# Redesigning a minibinder for a CheW-like protein

The target is a CheW-like domain-containing protein from Granulosicoccus, possibly one domain of a longer chain.

Target sequence: MASQHLLFEASGLTLAAPGDLIKAIHESLQVRTVAGTQSWFRGLAVAHGKLLPVTDLGAFAGRRSSTGRTLELSDATGIAALQIDTVYGLSNVPVSDVPLNDSELSGVNGSNLALTDRAIVFENRIHRLLDVAALVQSPAFLNIAETTH

Starting minibinder, 75 residues: PEFSVRRSFGESPNMRIRGEYDPRTGEAVVEVELPPSHRKLADDIFEIARDLFADELREEYGVEDPRVVERLRLR

The two are predicted to dock like this:
Amino acid sequence: MASQHLLFEASGLTLAAPGDLIKAIHESLQVRTVAGTQSWFRGLAVAHGKLLPVTDLGAFAGRRSSTGRTLELSDATGIAALQIDTVYGLSNVPVSDVPLNDSELSGVNGSNLALTDRAIVFENRIHRLLDVAALVQSPAFLNIAETTH
Amino acid sequence: PEFSVRRSFGESPNMRIRGEYDPRTGEAVVEVELPPSHRKLADDIFEIARDLFADELREEYGVEDPRVVERLRLR
Repeated sequence: MASQHLLFEASGLTLAAPGDLIKAIHESLQVRTVAGTQSWFRGLAVAHGKLLPVTDLGAFAGRRSSTGRTLELSDATGIAALQIDTVYGLSNVPVSDVPLNDSELSGVNGSNLALTDRAIVFENRIHRLLDVAALVQSPAFLNIAETTH
Repeated sequence: PEFSVRRSFGESPNMRIRGEYDPRTGEAVVEVELPPSHRKLADDIFEIARDLFADELREEYGVEDPRVVERLRLR
């Protein structure tokens, strides 16, 4: 039985994540902005009785803002949500070894997106496997306060 | 049911936000870990979280005046 992956897109990055790390996909989540935070931090919401920090994945990657759906992550990865653009669906295509290339690194600032050398190749697209746990636990992701300098 | 909110402060260089409501106890806990220089941001986050949980309790459970219990914790 092959593991399933959610295929999605954020600001031109075609991505994949293990399906069991996605608790819910929100079409329109009410997010309260927080003054004094990084531009990629969208704010706070409530879902399933929990306070949910919401990160704009496109902006966090140093690209244009993502304006579509919000992925609520499994509690096992940490309490976080990622605002993305488009969800393509679940895939059972096996993961392949695909080395990162310069075009995937172009326009990605020093943020720690936790891109891997694994991907789902589907319909002539490379959906880069994202290490979700490493992403949401990284210091860059957790440091939401606006830089004073 | 009564709704309570707790918060804590840490001396971490990273800012971490956690909050949840337990329908069995009727309590909500909000934890904000932050560098000391960001006390105002932590207070703002706490107030926003309080408002969000109060709205949830009002809309989902019909609570008119949820009780808020504040607690500061150092980590």

The site centers on target strand residues L44 to A47, K50 and L51, joined by a turn at H48 and G49. Beside them lie a loop carrying R32 and V34 and the stretch from P139 to A145. The binder's first strand makes backbone hydrogen bonds here, while its second helix covers the neighboring side chains.

All structures and binding outcomes here are computed predictions, not measurements. Each round starts from the best design so far and is compared with it. Substitutions are always in the binder.

## Round 1: E20P/A49P

Binder E20, in the first strand, lies against target K50, and A49, in the second helix, meets target L51. With both changed to proline, the design ranks far worse and has no reliable predicted placement. Proline lacks an amide hydrogen and restricts the backbone, so it could disrupt either element.

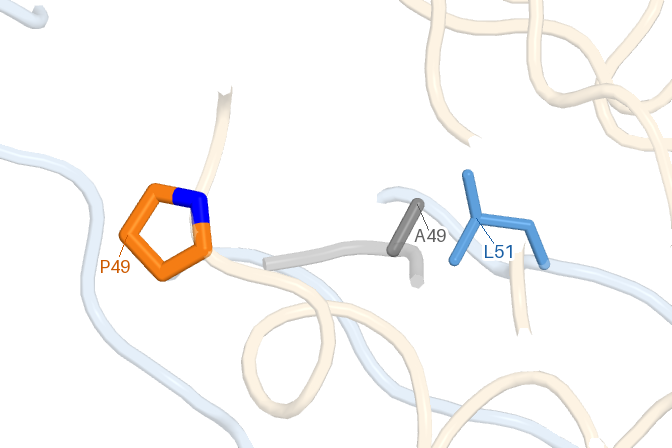
A49P near target L51, overlaid on the earlier pose, with the old side chain gray, the new one orange and the target's residues blue. Throughout, dashed lines are the polar contacts of just the one model drawn; the text follows the consensus of the predictions, so the two can differ.

## Round 2: I17A/Y21H/V30R

In the first strand, I17 contacts target L44 and Y21 shares a backbone hydrogen bond with target G49. V30, in the second strand, grazes target L51. The variant ranks far worse, and its position on the target is uncertain. Removing hydrophobic bulk and putting a charge near a leucine are both plausible causes.

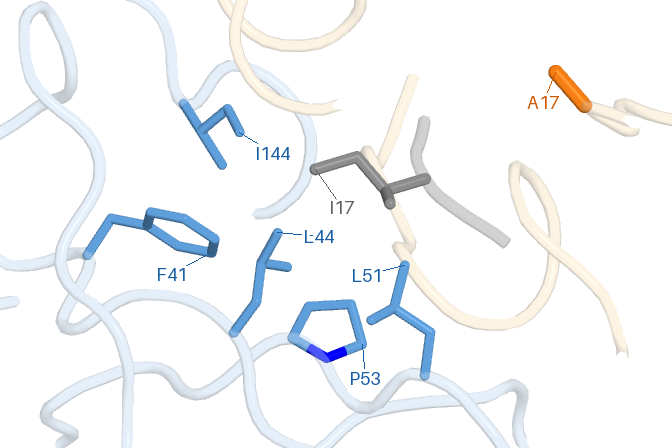
I17A, overlaid on the earlier pose, with target F41, L44, L51, P53 and I144.

## Round 3: I45A/L52T

Both positions are in the second helix. I45 brushes target V34, L44 and I144, while L52 rests on target R32, L44, A45 and V46. This pair ranks far worse, yielding no dependable complex. Both replacements are shorter and may leave the site poorly covered, and threonine also tends to destabilize helices.

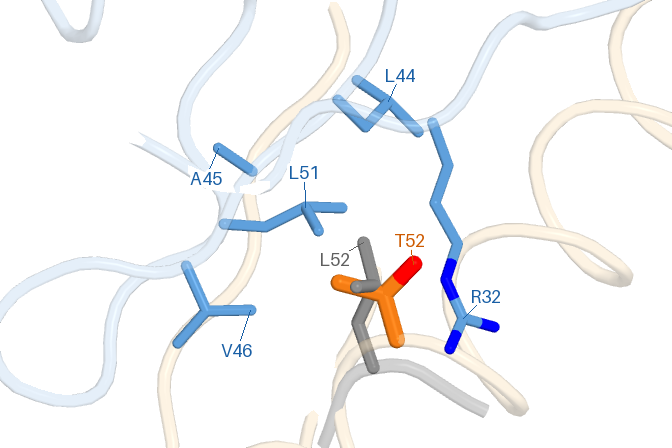
L52T with target R32, L44, A45, V46 and L51.

## Round 4: F3Y/S8D/L52Q

F3, in a loop, and S8, in the first helix, have no consistent target partners. L52 sits against target R32 and L44 to V46. The design ranks better, and all three substitutions are carried forward.

Q52 still touches R32 and V46 and adds hydrogen bonds to the backbone of target Q30 and L44. Glutamine offers reach and an amide suited to exposed backbone groups. That is a likely explanation, although Y3 and D8, still without steady contacts, could contribute indirectly.

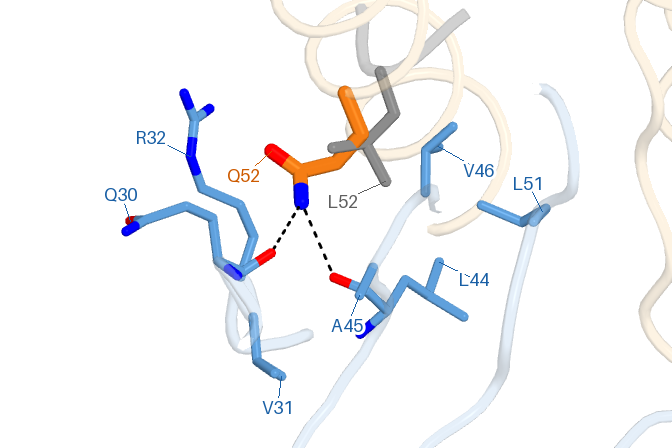
L52Q with target Q30, V31, R32, L44, A45, V46 and L51.

## Round 5: D44I/Y61T

In the second helix, D44 lightly touches target V34 and A35, and Y61 skims the target's H48/G49 turn. The result ranks far worse. I44 meets V34 and T61 has no regular partner, but the binder now adopts a different pose. The added hydrophobic patch may favor another arrangement, or threonine may be too short for the turn.

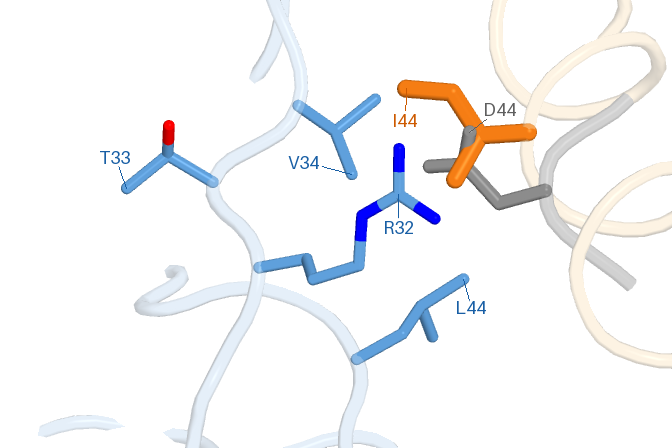
D44I with target R32, T33, V34 and L44, the old binder overlaid on the new pose.

## Round 6: N14G/Q52F/Y61F

Loop residue N14 now contacts target L142, Q52 bonds to the target backbone at Q30 and L44, and Y61 grazes the turn. The variant ranks about the same and is not kept.

The binder shifts, moving F52 onto target V46 and G49 to L51, while G14 hardly reaches L142 and F61 loses its contacts. Binder F9 takes over from G19 in bonding to the target L51 backbone, so gains may offset losses.

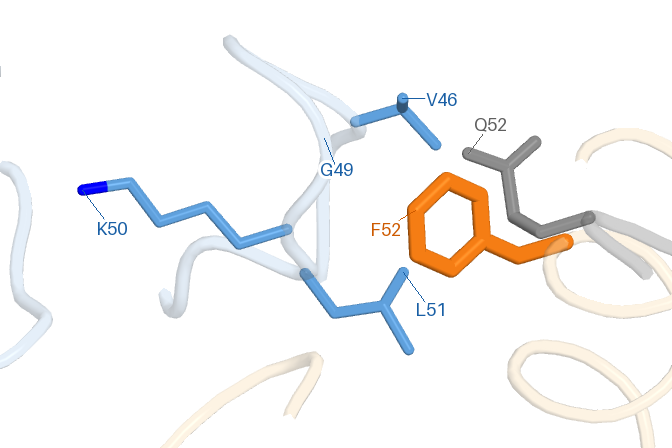
Q52F with target V46, G49, K50 and L51, the old binder overlaid on the new pose.

## Round 7: R18I/G19E

In the first strand, R18 just reaches target L51 and G19 forms a backbone hydrogen bond with it. The design ranks worse. Neither new residue holds a contact, and the shifted binder also loses the bond from Y21 to target G49. A side chain at position 19 may crowd the strand pairing, though R18I could share the blame.

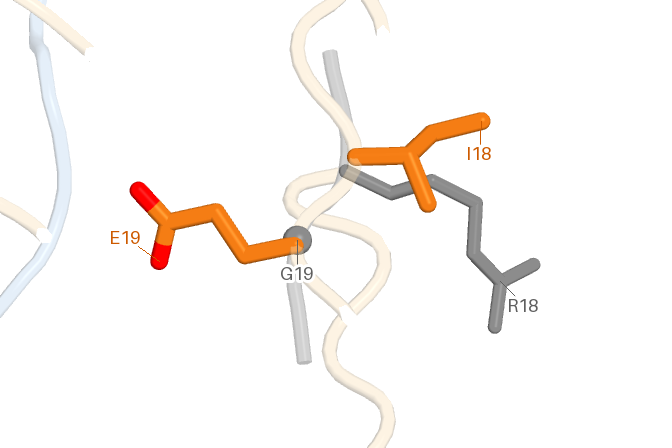
G19E and R18I, the old binder overlaid on the new pose, with no target residue close enough to draw.

## Round 8: P13I/Q52F

Loop residue P13 brushes target N143, while Q52 makes its backbone bonds and touches target R32 and V46. This combination ranks worse. I13 remains marginal, and F52 lies against Q30, R32, A45 and V46 without hydrogen bonding. Losing those bonds, or proline's loop rigidity, may outweigh the added packing.

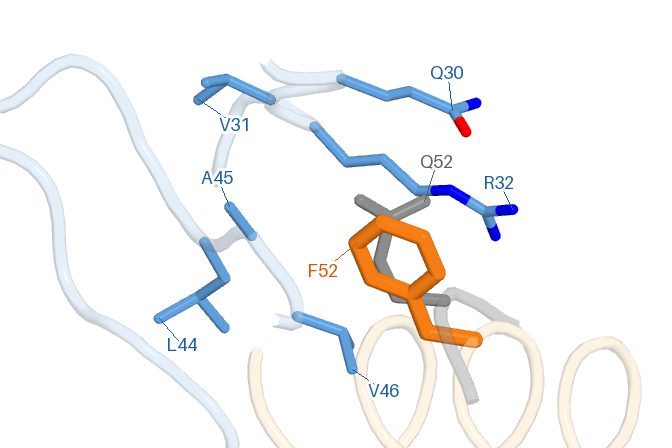
Q52F with target Q30, V31, R32, L44, A45 and V46.

## Round 9: N14S/G19D/Y61K

N14 touches target L142, G19 pairs with target L51, and Y61 sits at the edge of the turn. The variant ranks far worse, with no trustworthy binding geometry. As in round 7, an acidic side chain at position 19 may obstruct strand pairing, but neither round tests it alone.

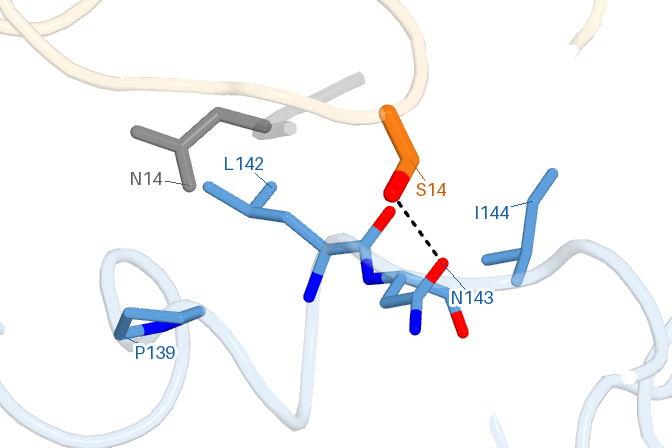
N14S with target P139, L142, N143 and I144.

## Round 10: S12A/S37G

Both serines lie in binder loops, and neither has a lasting target contact. The design ranks better, and both substitutions stay. A12 now meets target P139, a sensible match of methyl group and nonpolar ring. G37 remains without a partner but might ease its loop's conformation, so the credit cannot be divided.

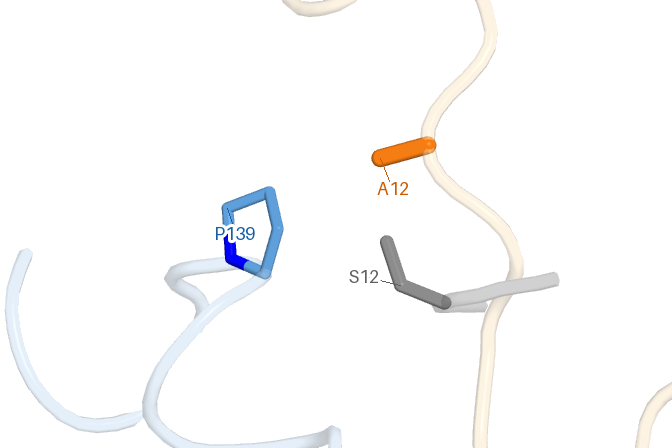
S12A with target P139, the old binder overlaid on the new pose.

## Round 11: A49V/Q52K

A49 faces target L51. Q52 bonds to the target backbone at Q30 and L44, and now to R32 as well. The pair ranks far worse, and no convincing complex emerges. Lysine would put a positive charge beside R32, while branched valine may fit the helix less well than alanine.

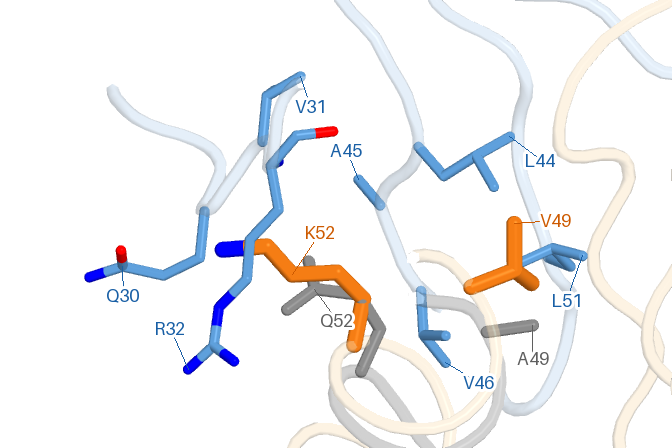
Q52K and A49V, overlaid on the earlier pose, with target Q30 to R32, L44 to V46 and L51.

## Round 12: Q52F/E64R

Q52 hydrogen-bonds with target Q30, R32 and L44, whereas loop residue E64 has no steady partner. The outcome is a design that ranks worse. F52 touches R32, A45 and V46, R64 gains nothing, and binder E56 loses target V46. The missing hydrogen bonds may matter, as may the charge reversal.

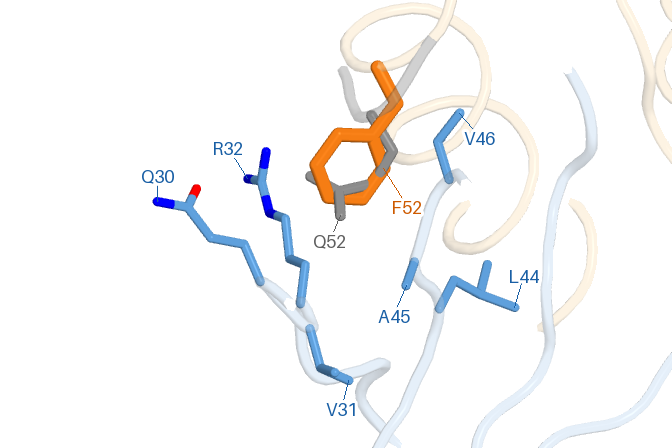
Q52F with target Q30 to R32 and L44 to V46.

## Round 13: Q52F/D65R

Q52 has the same three partners, and loop residue D65 has none that persists. The ranking is essentially unchanged, so the variant is set aside. R65 finds no partner, and binder D51 loses its salt bridge to target R32. F52 spreads across Q30, R32 and L44 to V46, suggesting that broad packing can sometimes compensate for glutamine's hydrogen bonds.

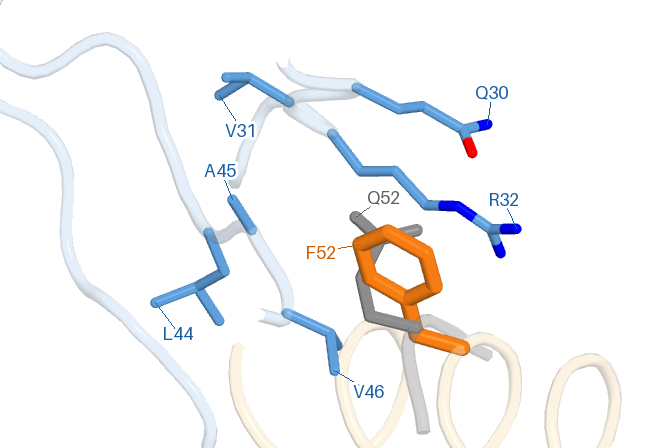
Q52F alongside target Q30, V31, R32, L44, A45 and V46.

## Round 14: M15F/I17W/I45Y

In the first strand, M15 contacts target L142 and N143, and I17 contacts target L44. Helix residue I45 grazes target V34, L44 and I144. The design ranks far worse. In a different pose, F15 meets P53, W17 meets L44 and L51, and Y45 meets V34 and L44. Three aromatic rings are probably too bulky together for the original arrangement.

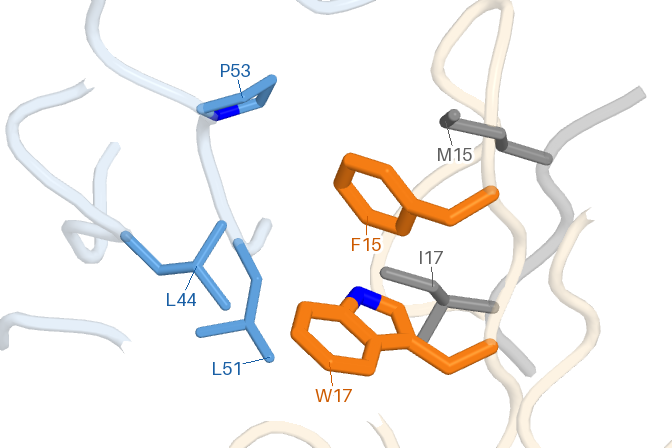
M15F and I17W with target L44, L51 and P53, the old binder overlaid on the new pose.

## Round 15: R16H/E20S

Along the first strand, R16 has no regular target contact and E20 lies against target K50. This variant ranks far worse. Neither replacement holds a contact, and the binder slides, losing I17's contact with target L44 and G19's bond to target L51. Glutamate's length and charge may help align the strand beside K50, although R16H is not ruled out.

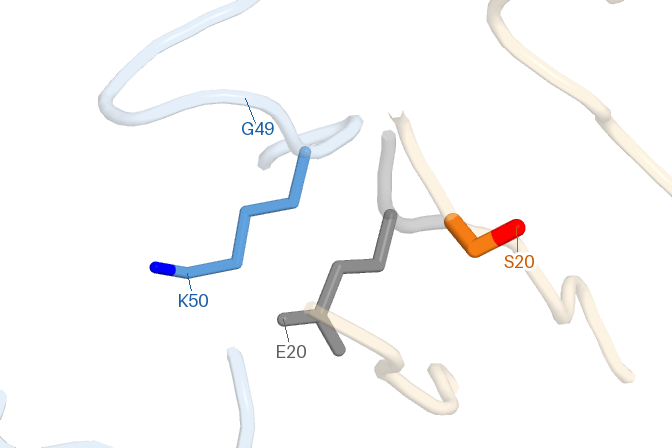
E20S with target G49 and K50.

## Round 16: Y21F/A49V

Y21 touches target G49 and bonds to its backbone, while A49 contacts target L51. The design ranks worse. Both replacements keep those contacts, but binder I48 loses target L44, D51 loses its salt bridge, and Q52 loses its bond to target Q30. Valine may nudge the helix, consistent with round 11, though the missing tyrosine hydroxyl could also matter.

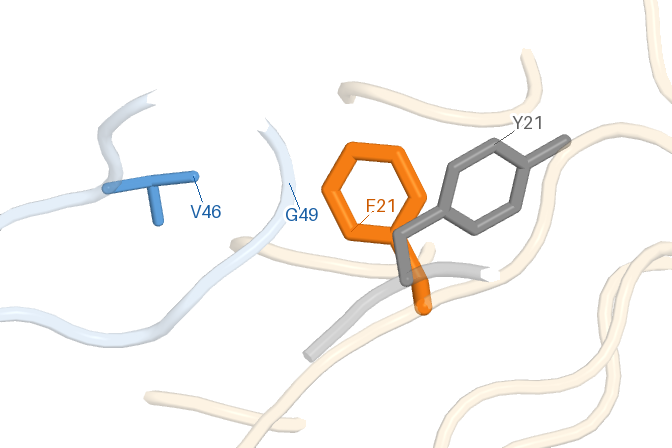
Y21F with target V46 and G49.

## Round 17: R18S/F53M

Strand residue R18 brushes target L51, and helix residue F53 rests on target V46 and L51. The pair ranks better and is carried forward.

M53 keeps both partners, and S18 lightly touches L51 and I79. Binder E56 gains hydrogen bonds to the target backbone at H48 and G49, although the D51 salt bridge and Q52's bond to Q30 disappear. Flexible methionine may let the helix settle against the turn, and removing arginine's bulk could also help.

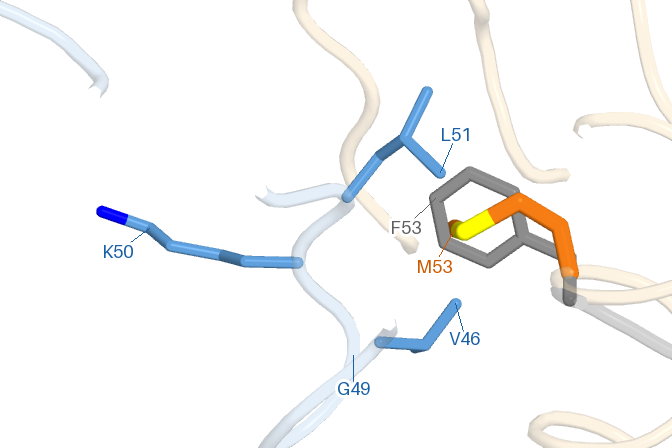
F53M with target V46, G49, K50 and L51.

## Round 18: P13F/M15Q/L41Y

Loop residue P13 contacts target P139 and N143, strand residue M15 spans target N143 to A145, and helix residue L41 meets target A145. The variant ranks far worse.

The pose changes. F13 reaches a hydrophobic patch including target F41, P53 and L142, and Y41 bonds to the target G36 backbone, but Q15 loses contact. The new rings may draw the binder into a less favorable arrangement, with polar glutamine a poor replacement beside I144.

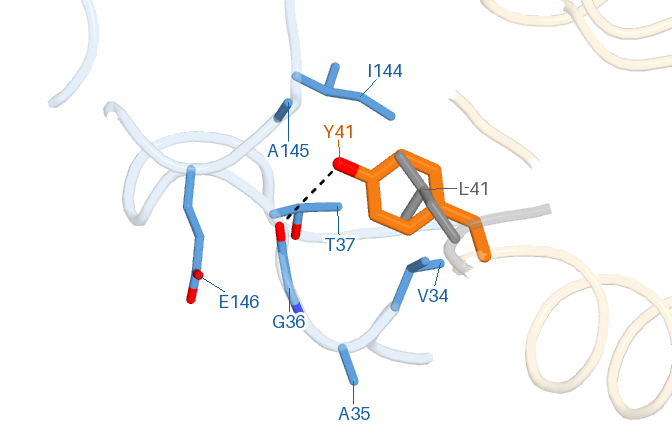
L41Y with target V34 to T37 and I144 to E146.

## The final design

The best design overall comes from round 17 and carries F3Y/S8D/S12A/R18S/S37G/L52Q/F53M. It ranks far better than the start, and its interface is predicted with confidence.

Final sequence: PEYSVRRDFGEAPNMRISGEYDPRTGEAVVEVELPPGHRKLADDIFEIARDQMADELREEYGVEDPRVVERLRLR

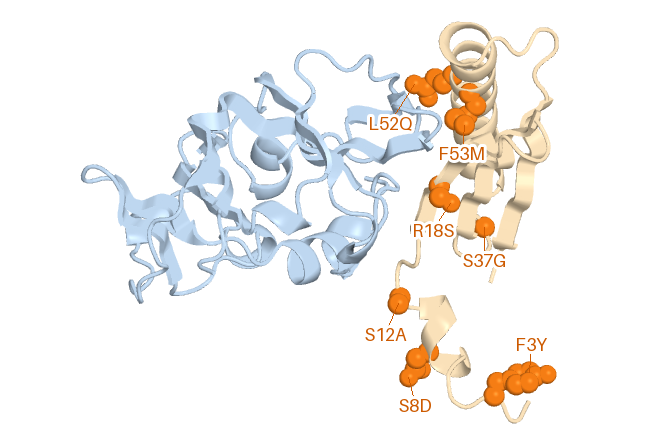
The whole final complex, with the target pale blue, the binder pale orange and side chains that differ from the start as orange spheres.

## What this target wants

The predictions favor a binder strand that pairs with the target backbone at L51 and G49, using G19 and Y21. Beside them, I17 supplies an aliphatic contact to target L44, and E20 offers a long acidic side chain to target K50. Binder P13, M15 and L41 provide nonpolar cover for the target's P139 to A145 stretch.

On the helix, the favored pattern is hydrophobic I48 against target R32 and L44, small A49 against L51, and flexible M53 across V46 and L51. Polar groups that reach target backbone complete the interface: Q52 at L44, E56 at H48 and G49, and Y61 at H48. Phenylalanine at 52 at best holds level, and the salt bridge to R32 appears dispensable.

The predictions disfavor prolines in the contacting strand or helix, acidic residues at 19, valine at 49, threonine or lysine at 52, and several new aromatic rings at once. Because every substitution is tested in company, these are inferences about each position, best supported where a pattern recurs.